The target is a bacterial PaaI family thioesterase.

Target sequence: MDVRTHRAIDHQRCGTPESVGEGTASVSLVPDPRMAADEHGLVHGGFVFGLADHAAMLAINEPTVVLGSAQVRLTAPVRVGQRLLATATLAERTGKRHEVDVEVRAGDTVVLTGRMTCFVPPRHVLASKTPNAPKEDTP

Starting minibinder: SDEEAAQELQELSMEEFMEAFDKAGATNAGYTVTINLYYYPDDDDDDDDDDWTLYGITVEVEPDDDYWRRLS

Co-folded model of the target and the binder:
């Protein structure tokens, strides 16, 4: 398995790569209590998204891949301790733009489906510490 | 570094996702989420050598009507 991107990502938070193929990938995660959104151990949907995003980046598996957009449906609840498997399949490529279909399952139950538009720019993207666009001047 | 940049971008998108999810009163299933990341090339009409900079992130969270209809 030749992982060429997201090699420093936290596997306990964002999942462990299980397979990487040509235009495909799978990533697994067993959510722990830190990921619970309530006292009943329901996992915050953001961690399910993070797992799917990780799989999508690996389906492309280019060092500079970044997410451009995603639309996901969270279709069933997830509890702490349930093993999740995210699968991603490259559906379409047009230049730098890659469309990836993602699915996350807890056993036989689909818990997330979606599509991610990803890009492969020529160099690594410079991340801003401020999530909103930097303004021409400060306050 | 390459690996640090990828980690930072995913952490930012997850944080924005979670913030919007929380603001909508959502914790788990029953929602459709649309996230967009905006990048800016910071030079004069560059070609393939443009450095991309993350410019902003938007997240929209909407109830999935089919999901909630089945529960009612």
């Amino acid at each position: 398995m030749d992982v060429r991107t997201h090699r420093a990502i936290d596997h306990q938070r964002c999942g462990t790569p299980e397979s990487v193929g040509e235009g495909t990938a799978s990533v697994s995660l067993v959510p722990d209590p830190r990921m619970a959104a309530d006292e009943h151990g329901l996992v915050h949907g953001g961690f399910v998204f993070g797992l799917a995003d990780h799989a999508a980046m690996l389906a492309i598996n280019e060092p500079t891949v970044v997410l451009g957009s995603a639309q996901v449906r969270l279709t069933a609840p997830v509890r702490v301790g349930q093993r999740l498997l995210a699968t991603a399949t490259l559906a379409e490529r047009t230049g730098k733009r890659h469309e990836v279909d993602v699915e996350v399952r807890a056993g036989d139950t689909v818990v997330l489906t979606g599509r991610m538009t990803c890009f492969v720019p020529p160099r690594h993207v410079l991340a801003s510490k401020t999530p909103n666009a930097p303004k021409e001047d400060t306050p | 570094s390459d690996e640090e940049a990828a980690q930072e971008l995913q952490e930012l998108s997850m944080e924005e996702f979670m913030e919007a999810f929380d603001k909508a009163g959502a914790t788990n299933a029953g929602y459709t989420v649309t996230i967009n990341l905006y990048y800016y090339p910071d030079d004069d009409d560059d070609d393939d050598d443009d450095d991309w900079t993350l410019y902003g992130i938007t997240v929209e969270v909407e109830p999935d009507d089919d999901y909630w209809r089945r529960l009612s």

All structures and binding outcomes here were computed by structure prediction, and none was measured experimentally.

## Round 1

L9F+N28E+L54A ranked lower than the starting design, which remained the template. In the binder's first helix, Phe9 kept Leu9's contacts with target Val66 and Val125 but traded Ala127 for Leu126. Glu28, in a loop, settled against target Leu42. Binder Leu54, on the second strand, had made a backbone hydrogen bond with target Leu126. Ala54 lost it, as did nearby binder Trp52, suggesting that this edge had loosened.

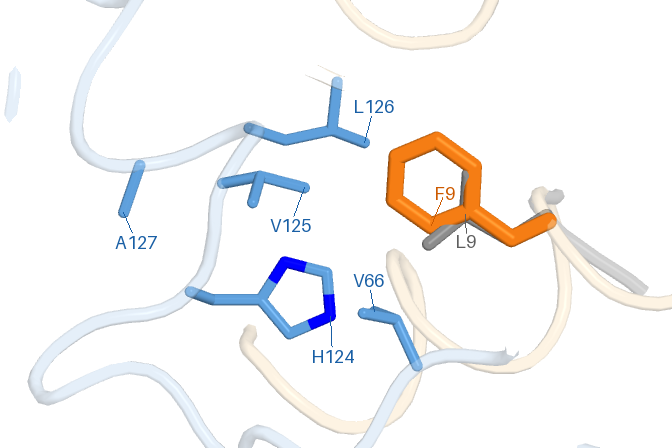
L9F beside target Val66, Val125, Leu126 and Ala127, with the old side chain gray, the new one orange and target residues blue. Only one of the repeated predictions is pictured each time, with dashes for its possible hydrogen bonds; the description keeps to bonds found in a majority of the models.

## Round 2

Q10I+A29I+V33I gave a much poorer predicted binder. In the first helix, Ile10 met target His6 but could not replace Gln10's hydrogen bond to the target Gly50 backbone. Ile29 touched the same target loop as alanine had, and Ile33, on the first strand, added contacts with target Val72 and Leu74. However, the binder moved, and its N-terminus lost target His124 and Arg7.

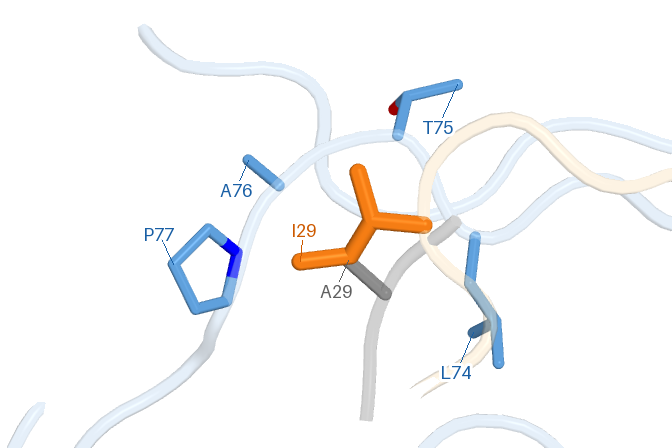
A29I beside target Leu74, Thr75, Ala76 and Pro77.

## Round 3

With A6Y+L12T+T34W, the design ranked far lower. Helical Tyr6 reached target Leu126 as well as His6, while Thr12 gave up a faint contact with target Ser128. On the first strand, Trp34 lay against target Gln71 without threonine's hydrogen bond. The binder was displaced and its first helix lost several contacts, perhaps because the added bulk fitted badly.

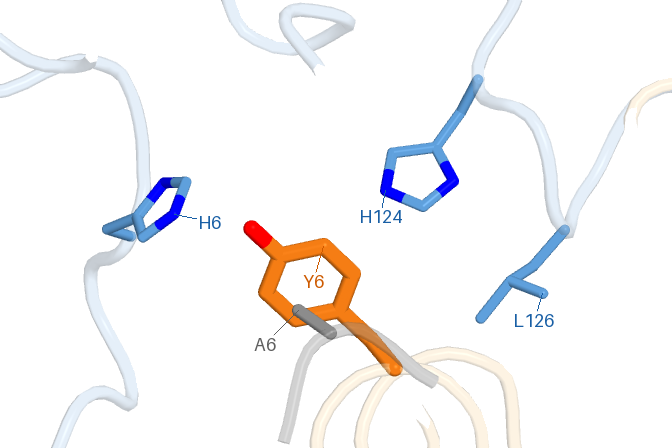
A6Y near target His6, His124 and Leu126, with the old binder overlaid on the new pose.

## Round 4

D2K+M14N+M18T also ranked far below the template. Lys2 lost aspartate's hydrogen bond to target His124. The two helical methionines had together covered target Cys14, His44, Gly46, Phe47, Phe49 and Gly50. Their short, polar replacements kept only His44 and Phe47, though Asn14 bonded to the target Arg13 backbone. The binder changed position, plausibly because this largely nonpolar surface was left underfilled.

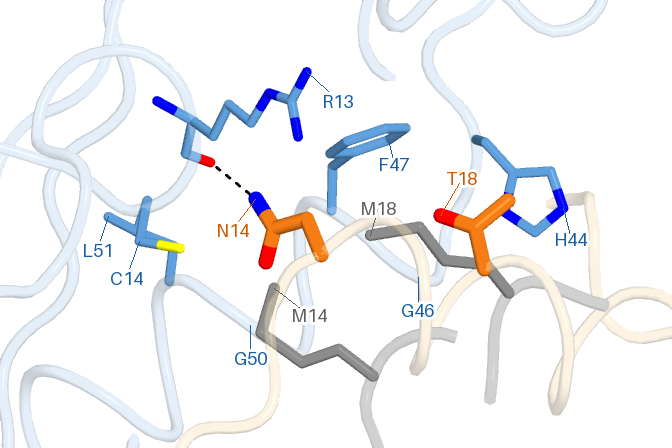
M14N+M18T near target Cys14, His44, Gly46, Phe47 and Gly50, with the old binder overlaid on the new pose.

## Round 5

M14R+N36P+L54M was a far poorer predicted binder. It could not be placed reliably, so there were no new contacts to interpret. Arg14 put a charge where methionine had met target Phe47 and Phe49, and Pro36 removed a backbone NH from the first strand. Either could have been disruptive, but neither could be separated from Met54 on the second strand.

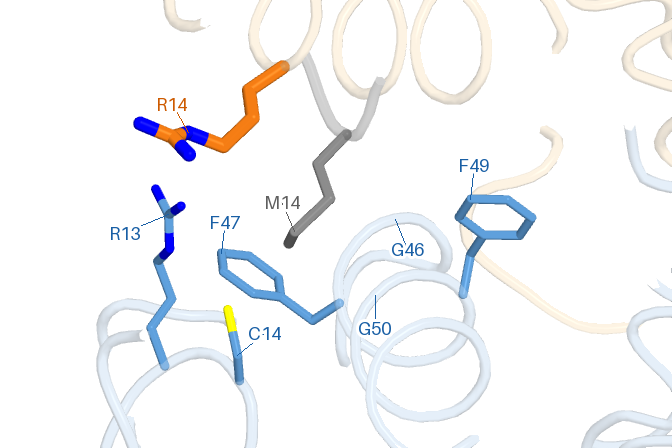
M14R beside target Cys14, Phe47, Phe49 and Gly50.

## Round 6

T34H+Y39T+W52I ranked much lower. His34 touched target Gln71 but, like Trp34 earlier, lacked the hydrogen bond. Binder Tyr39, on the first strand, had rested against target Val66 and Val125 and bonded to the Leu67 backbone; threonine did neither. In the following loop, Ile52 kept target Phe119 and Val125 but lost Pro121 and the backbone bond with Leu126. The binder shifted, suggesting that the two aromatic rings had helped seat it.

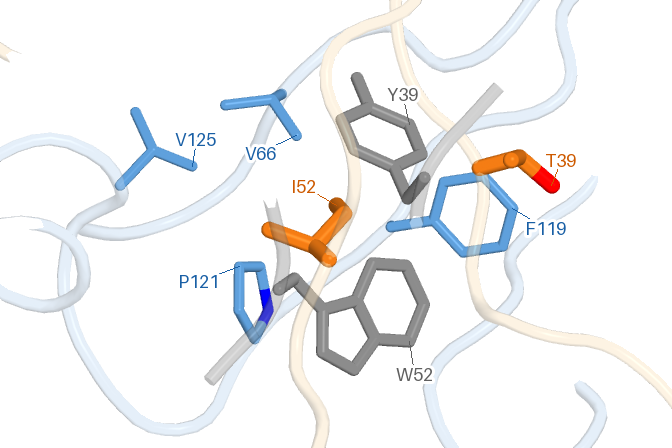
W52I+Y39T near target Val66, Phe119, Pro121 and Val125, with the old binder overlaid on the new pose.

## Round 7

D2Y+E3Y+T53V ranked higher and became the template. Tyr2 stayed against target His124, now hydrogen bonding through its own backbone. Glu3 had touched target Arg7, whereas Tyr3 spread over Arg4, Thr5 and Pro63. Val53, on the second strand, only grazed target Val125 and Leu126, as threonine had. The broad rings may have anchored the start of the helix better, though no substitution was tested alone.

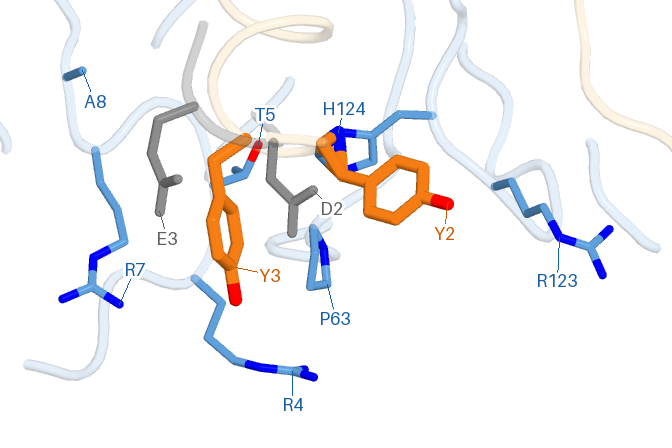
E3Y+D2Y beside target Arg4, Thr5, Arg7, Pro63 and His124.

## Round 8

L9I+F17Y+N36H proved a much poorer predicted binder than the new template. Ile9 scarcely reached target Val66 and Val125, where leucine had sat firmly, and its β-branching is less suited to a helix. Further along that helix, Tyr17 retained phenylalanine's contacts with target Gly45, Gly46 and Phe49, but brought a hydroxyl into nonpolar surroundings. His36 gained target Ser69, while binder Tyr3 and Gln7 lost contacts.

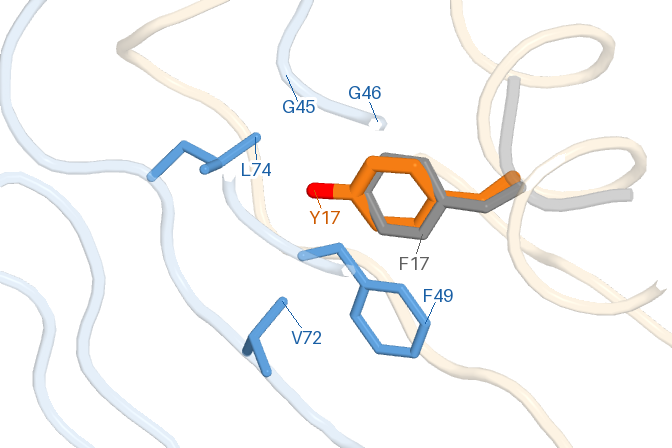
F17Y among target Gly45, Gly46, Phe49, Val72 and Leu74.

## Round 9

The design carrying Q10H+V33L+D48W ranked far lower. In the template, binder Gln10 hydrogen bonded to target His6 and the Gly50 backbone and touched Asp53 and His54. His10 left all of these for target Val125 and Leu126. Leu33 added contacts with target Val72 and Leu74, and loop residue Trp48 covered target Lys96 and Val120 through Pro122. The extra nonpolar contact apparently could not make up for the lost polar network.

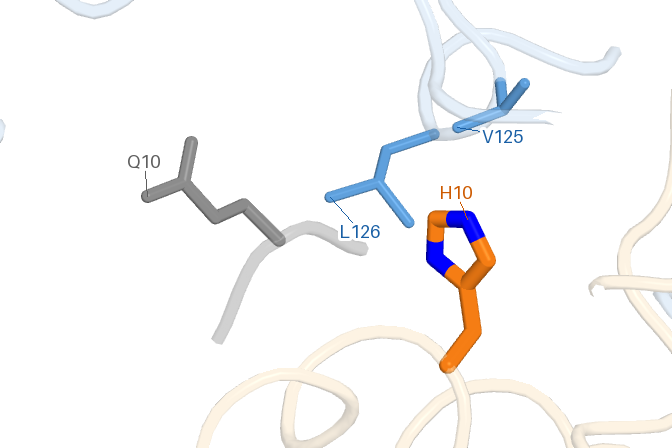
Q10H near target Val125 and Leu126, with the old binder overlaid on the new pose.

## Round 10

A6G+N28Y+Y67W was a far poorer predicted binder, with no dependable docking arrangement. Binder Ala6 and Asn28 had only skimmed the target, and Tyr67, in the second helix, had leaned on target Thr75. Glycine may have destabilized the first helix, or the larger rings may have been crowded, but the old contacts did not settle the cause.

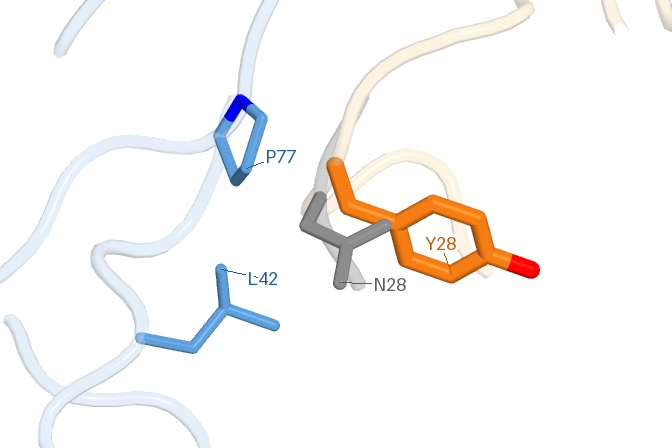
N28Y beside target Leu42 and Pro77.

## Round 11

F17L+D45N+D64P ranked far lower and likewise left the binder's position uncertain. Leu17 removed the ring that had met target Gly45, Gly46 and Phe49. Pro64 removed the loop carboxylate that had formed a salt bridge with target Arg73. Both were more plausible causes than Asn45, whose predecessor had been only marginally in contact with target Lys96.

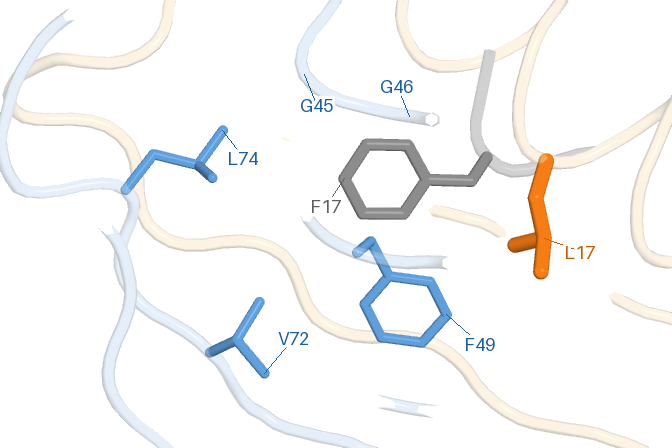
F17L among target Gly45, Gly46, Phe49, Val72 and Leu74.

## Round 12

F21M+N28G+D47F gave a better predicted binder and was carried forward as the template. Helical Met21 kept phenylalanine's contacts with target His44 and Leu74 but not Gly45. Gly28 only brushed the target, and binder Phe47, like the loop aspartate it replaced, made no lasting contact. Meanwhile, binder Phe17 gained target Val72 and binder Thr27 gained target His44. A flexible methionine and a glycine in the loop may have let these neighbors settle closer.

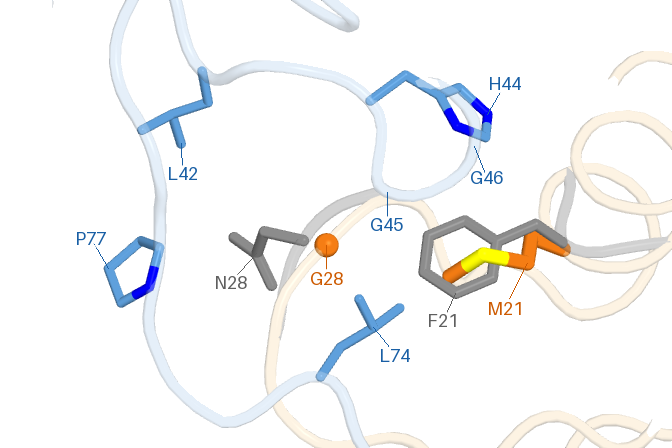
F21M+N28G near target Leu42, His44, Gly45, Gly46, Leu74 and Pro77.

## Round 13

L9F+Y31F+L37N ranked lower than that template. Phe9 lay against target Val125 and Leu126, letting go of Val66. On the first strand, Phe31 and Asn37 preserved their backbone bonds with target Leu74 and Gly68, respectively. Asn37, however, exchanged leucine's nonpolar contacts with target Leu67 and Gly68 for a hydrogen bond to the Leu67 backbone. The binder moved, and its Gln10 lost some contact with target His6 and His54.

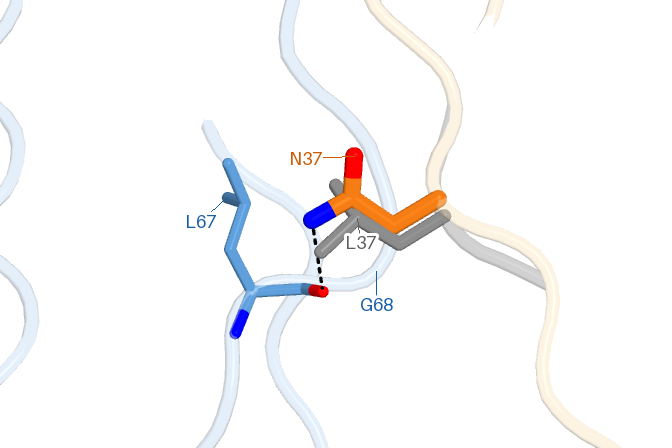
L37N beside target Leu67 and Gly68.

## Round 14

F17Y+T27A+Y39I made a much poorer predicted binder. Tyr17 touched target Gly45, Gly46 and Phe49 but not Val72 and Leu74, which phenylalanine had reached. Loop residue Ala27 retained the backbone bond with target Gly45 but lost Ala37 and His44. Ile39 kept target Val66 without Val125 or the bond to Leu67. All three gave up contacts, so the cost may have been shared.

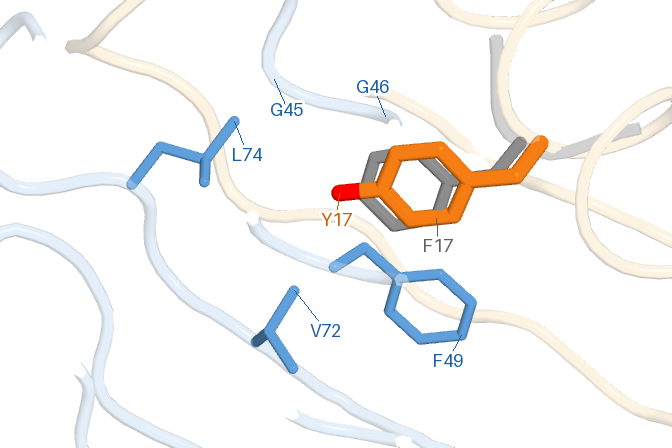
F17Y among target Gly45, Gly46, Phe49, Val72 and Leu74.

## Round 15

M14V+E16T+L37I ranked below the template. Val14 reached only target Phe49, where methionine had also spanned Cys14, Phe47 and Gly50. Nearby Thr16 dropped a marginal contact with target Asn132, while Ile37 reproduced leucine's contacts. Position 14 was the likeliest cause: valine was nonpolar, but probably too short to fill the site.

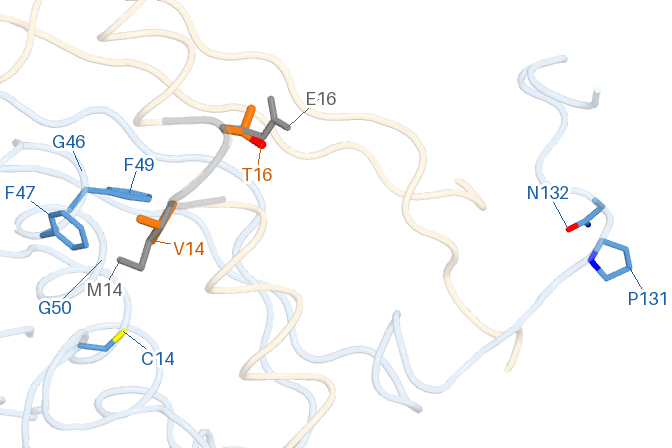
M14V+E16T near target Cys14, Phe47, Phe49, Gly50 and Asn132.

## Round 16

V53A+L54I+D64H was a poorer predicted binder. On the second strand, Val53 and Leu54 had held target Leu126 and Ala127, including a backbone bond with Leu126. Their replacements merely brushed target Asp137. His64 still touched target Arg73, but without a salt bridge. The binder sat differently, consistent with a weaker hold at both sites.

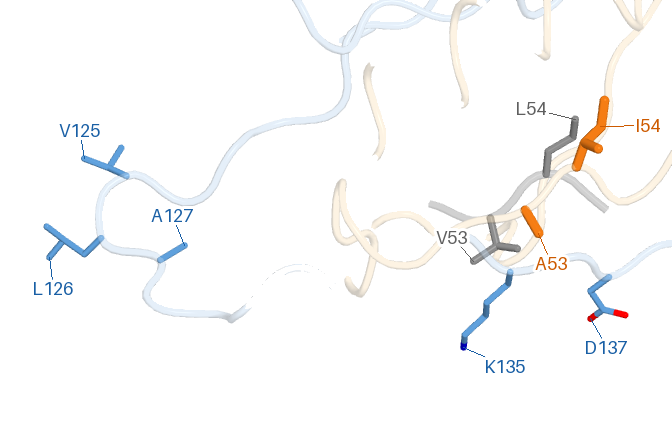
L54I+V53A near target Val125, Leu126, Ala127 and Asp137.

## Round 17

F17H+D49E+D50N ranked far lower, leaving the template unchanged. His17 retained target Gly46 and Phe49 but lost Val72 and Leu74, probably because its ring was too small and polar. In the acidic loop, Glu49 lost the backbone hydrogen bond to target Arg123, while Asn50 rested against target Pro122. The binder's first helix also lost contacts with target His124 and His6.

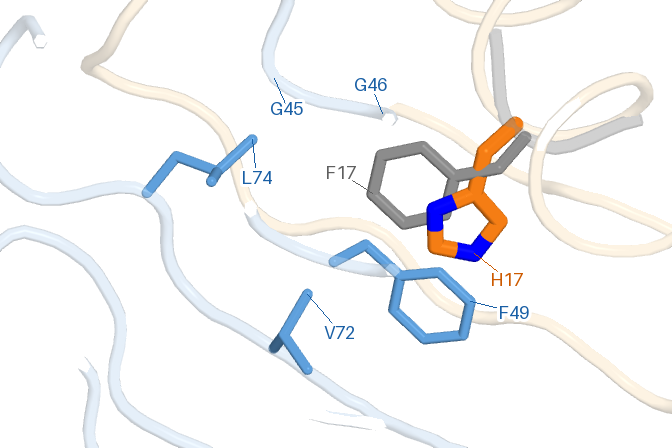
F17H among target Gly45, Gly46, Phe49, Val72 and Leu74.

## What the target wants

The best design came from round 12 and carried D2Y+E3Y+F21M+N28G+D47F+T53V. It ranked far higher than the start and had a confidently predicted interface.

Final sequence: SYYEAAQELQELSMEEFMEAMDKAGATGAGYTVTINLYYYPDDDDDFDDDDWVLYGITVEVEPDDDYWRRLS

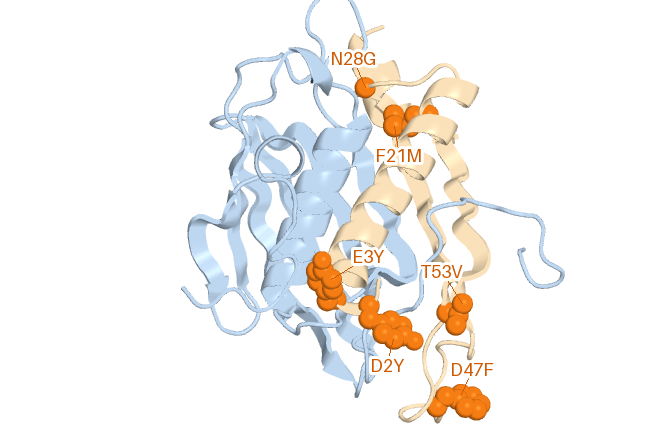
The final complex, with the target pale blue, the binder pale orange and side chains that differ from the start as orange spheres.

Because substitutions always came in threes, preferences at single positions remain inferences. The predictions favored a binder strand, residues 30 to 39, paired backbone to backbone with target Gly68 through Leu74. Along it they favored Thr34 bonding to target Gln71, nonpolar Leu37 against target Leu67, and Tyr39 over target Val66 and Val125. Enlarging binder Val33 added contacts, but only in designs that ranked far lower.

In the binder's first helix, the predictions favored long, nonpolar Met14 and Met18 around target Phe47, and Phe17 against target Phe49, Val72 and Leu74. Every design with tyrosine, leucine or histidine at position 17 ranked far lower. Binder Leu9 suited target Val66 and Val125, while Gln10 supplied hydrogen bonds to target His6 and Gly50. Tyrosines at binder positions 2 and 3, methionine at 21 and glycine at 28 accompanied the gains.

At the edges, the predictions favored binder Trp52 and Leu54 holding the backbone of target Leu126, and binder Asp48, Asp51 and Asp64 pairing with target Lys96, Arg123 and Arg73, respectively. They argued against shortening or adding polarity to the helix's nonpolar anchors, removing the rings at binder positions 39 and 52, and trading existing hydrogen bonds or salt bridges for bulk.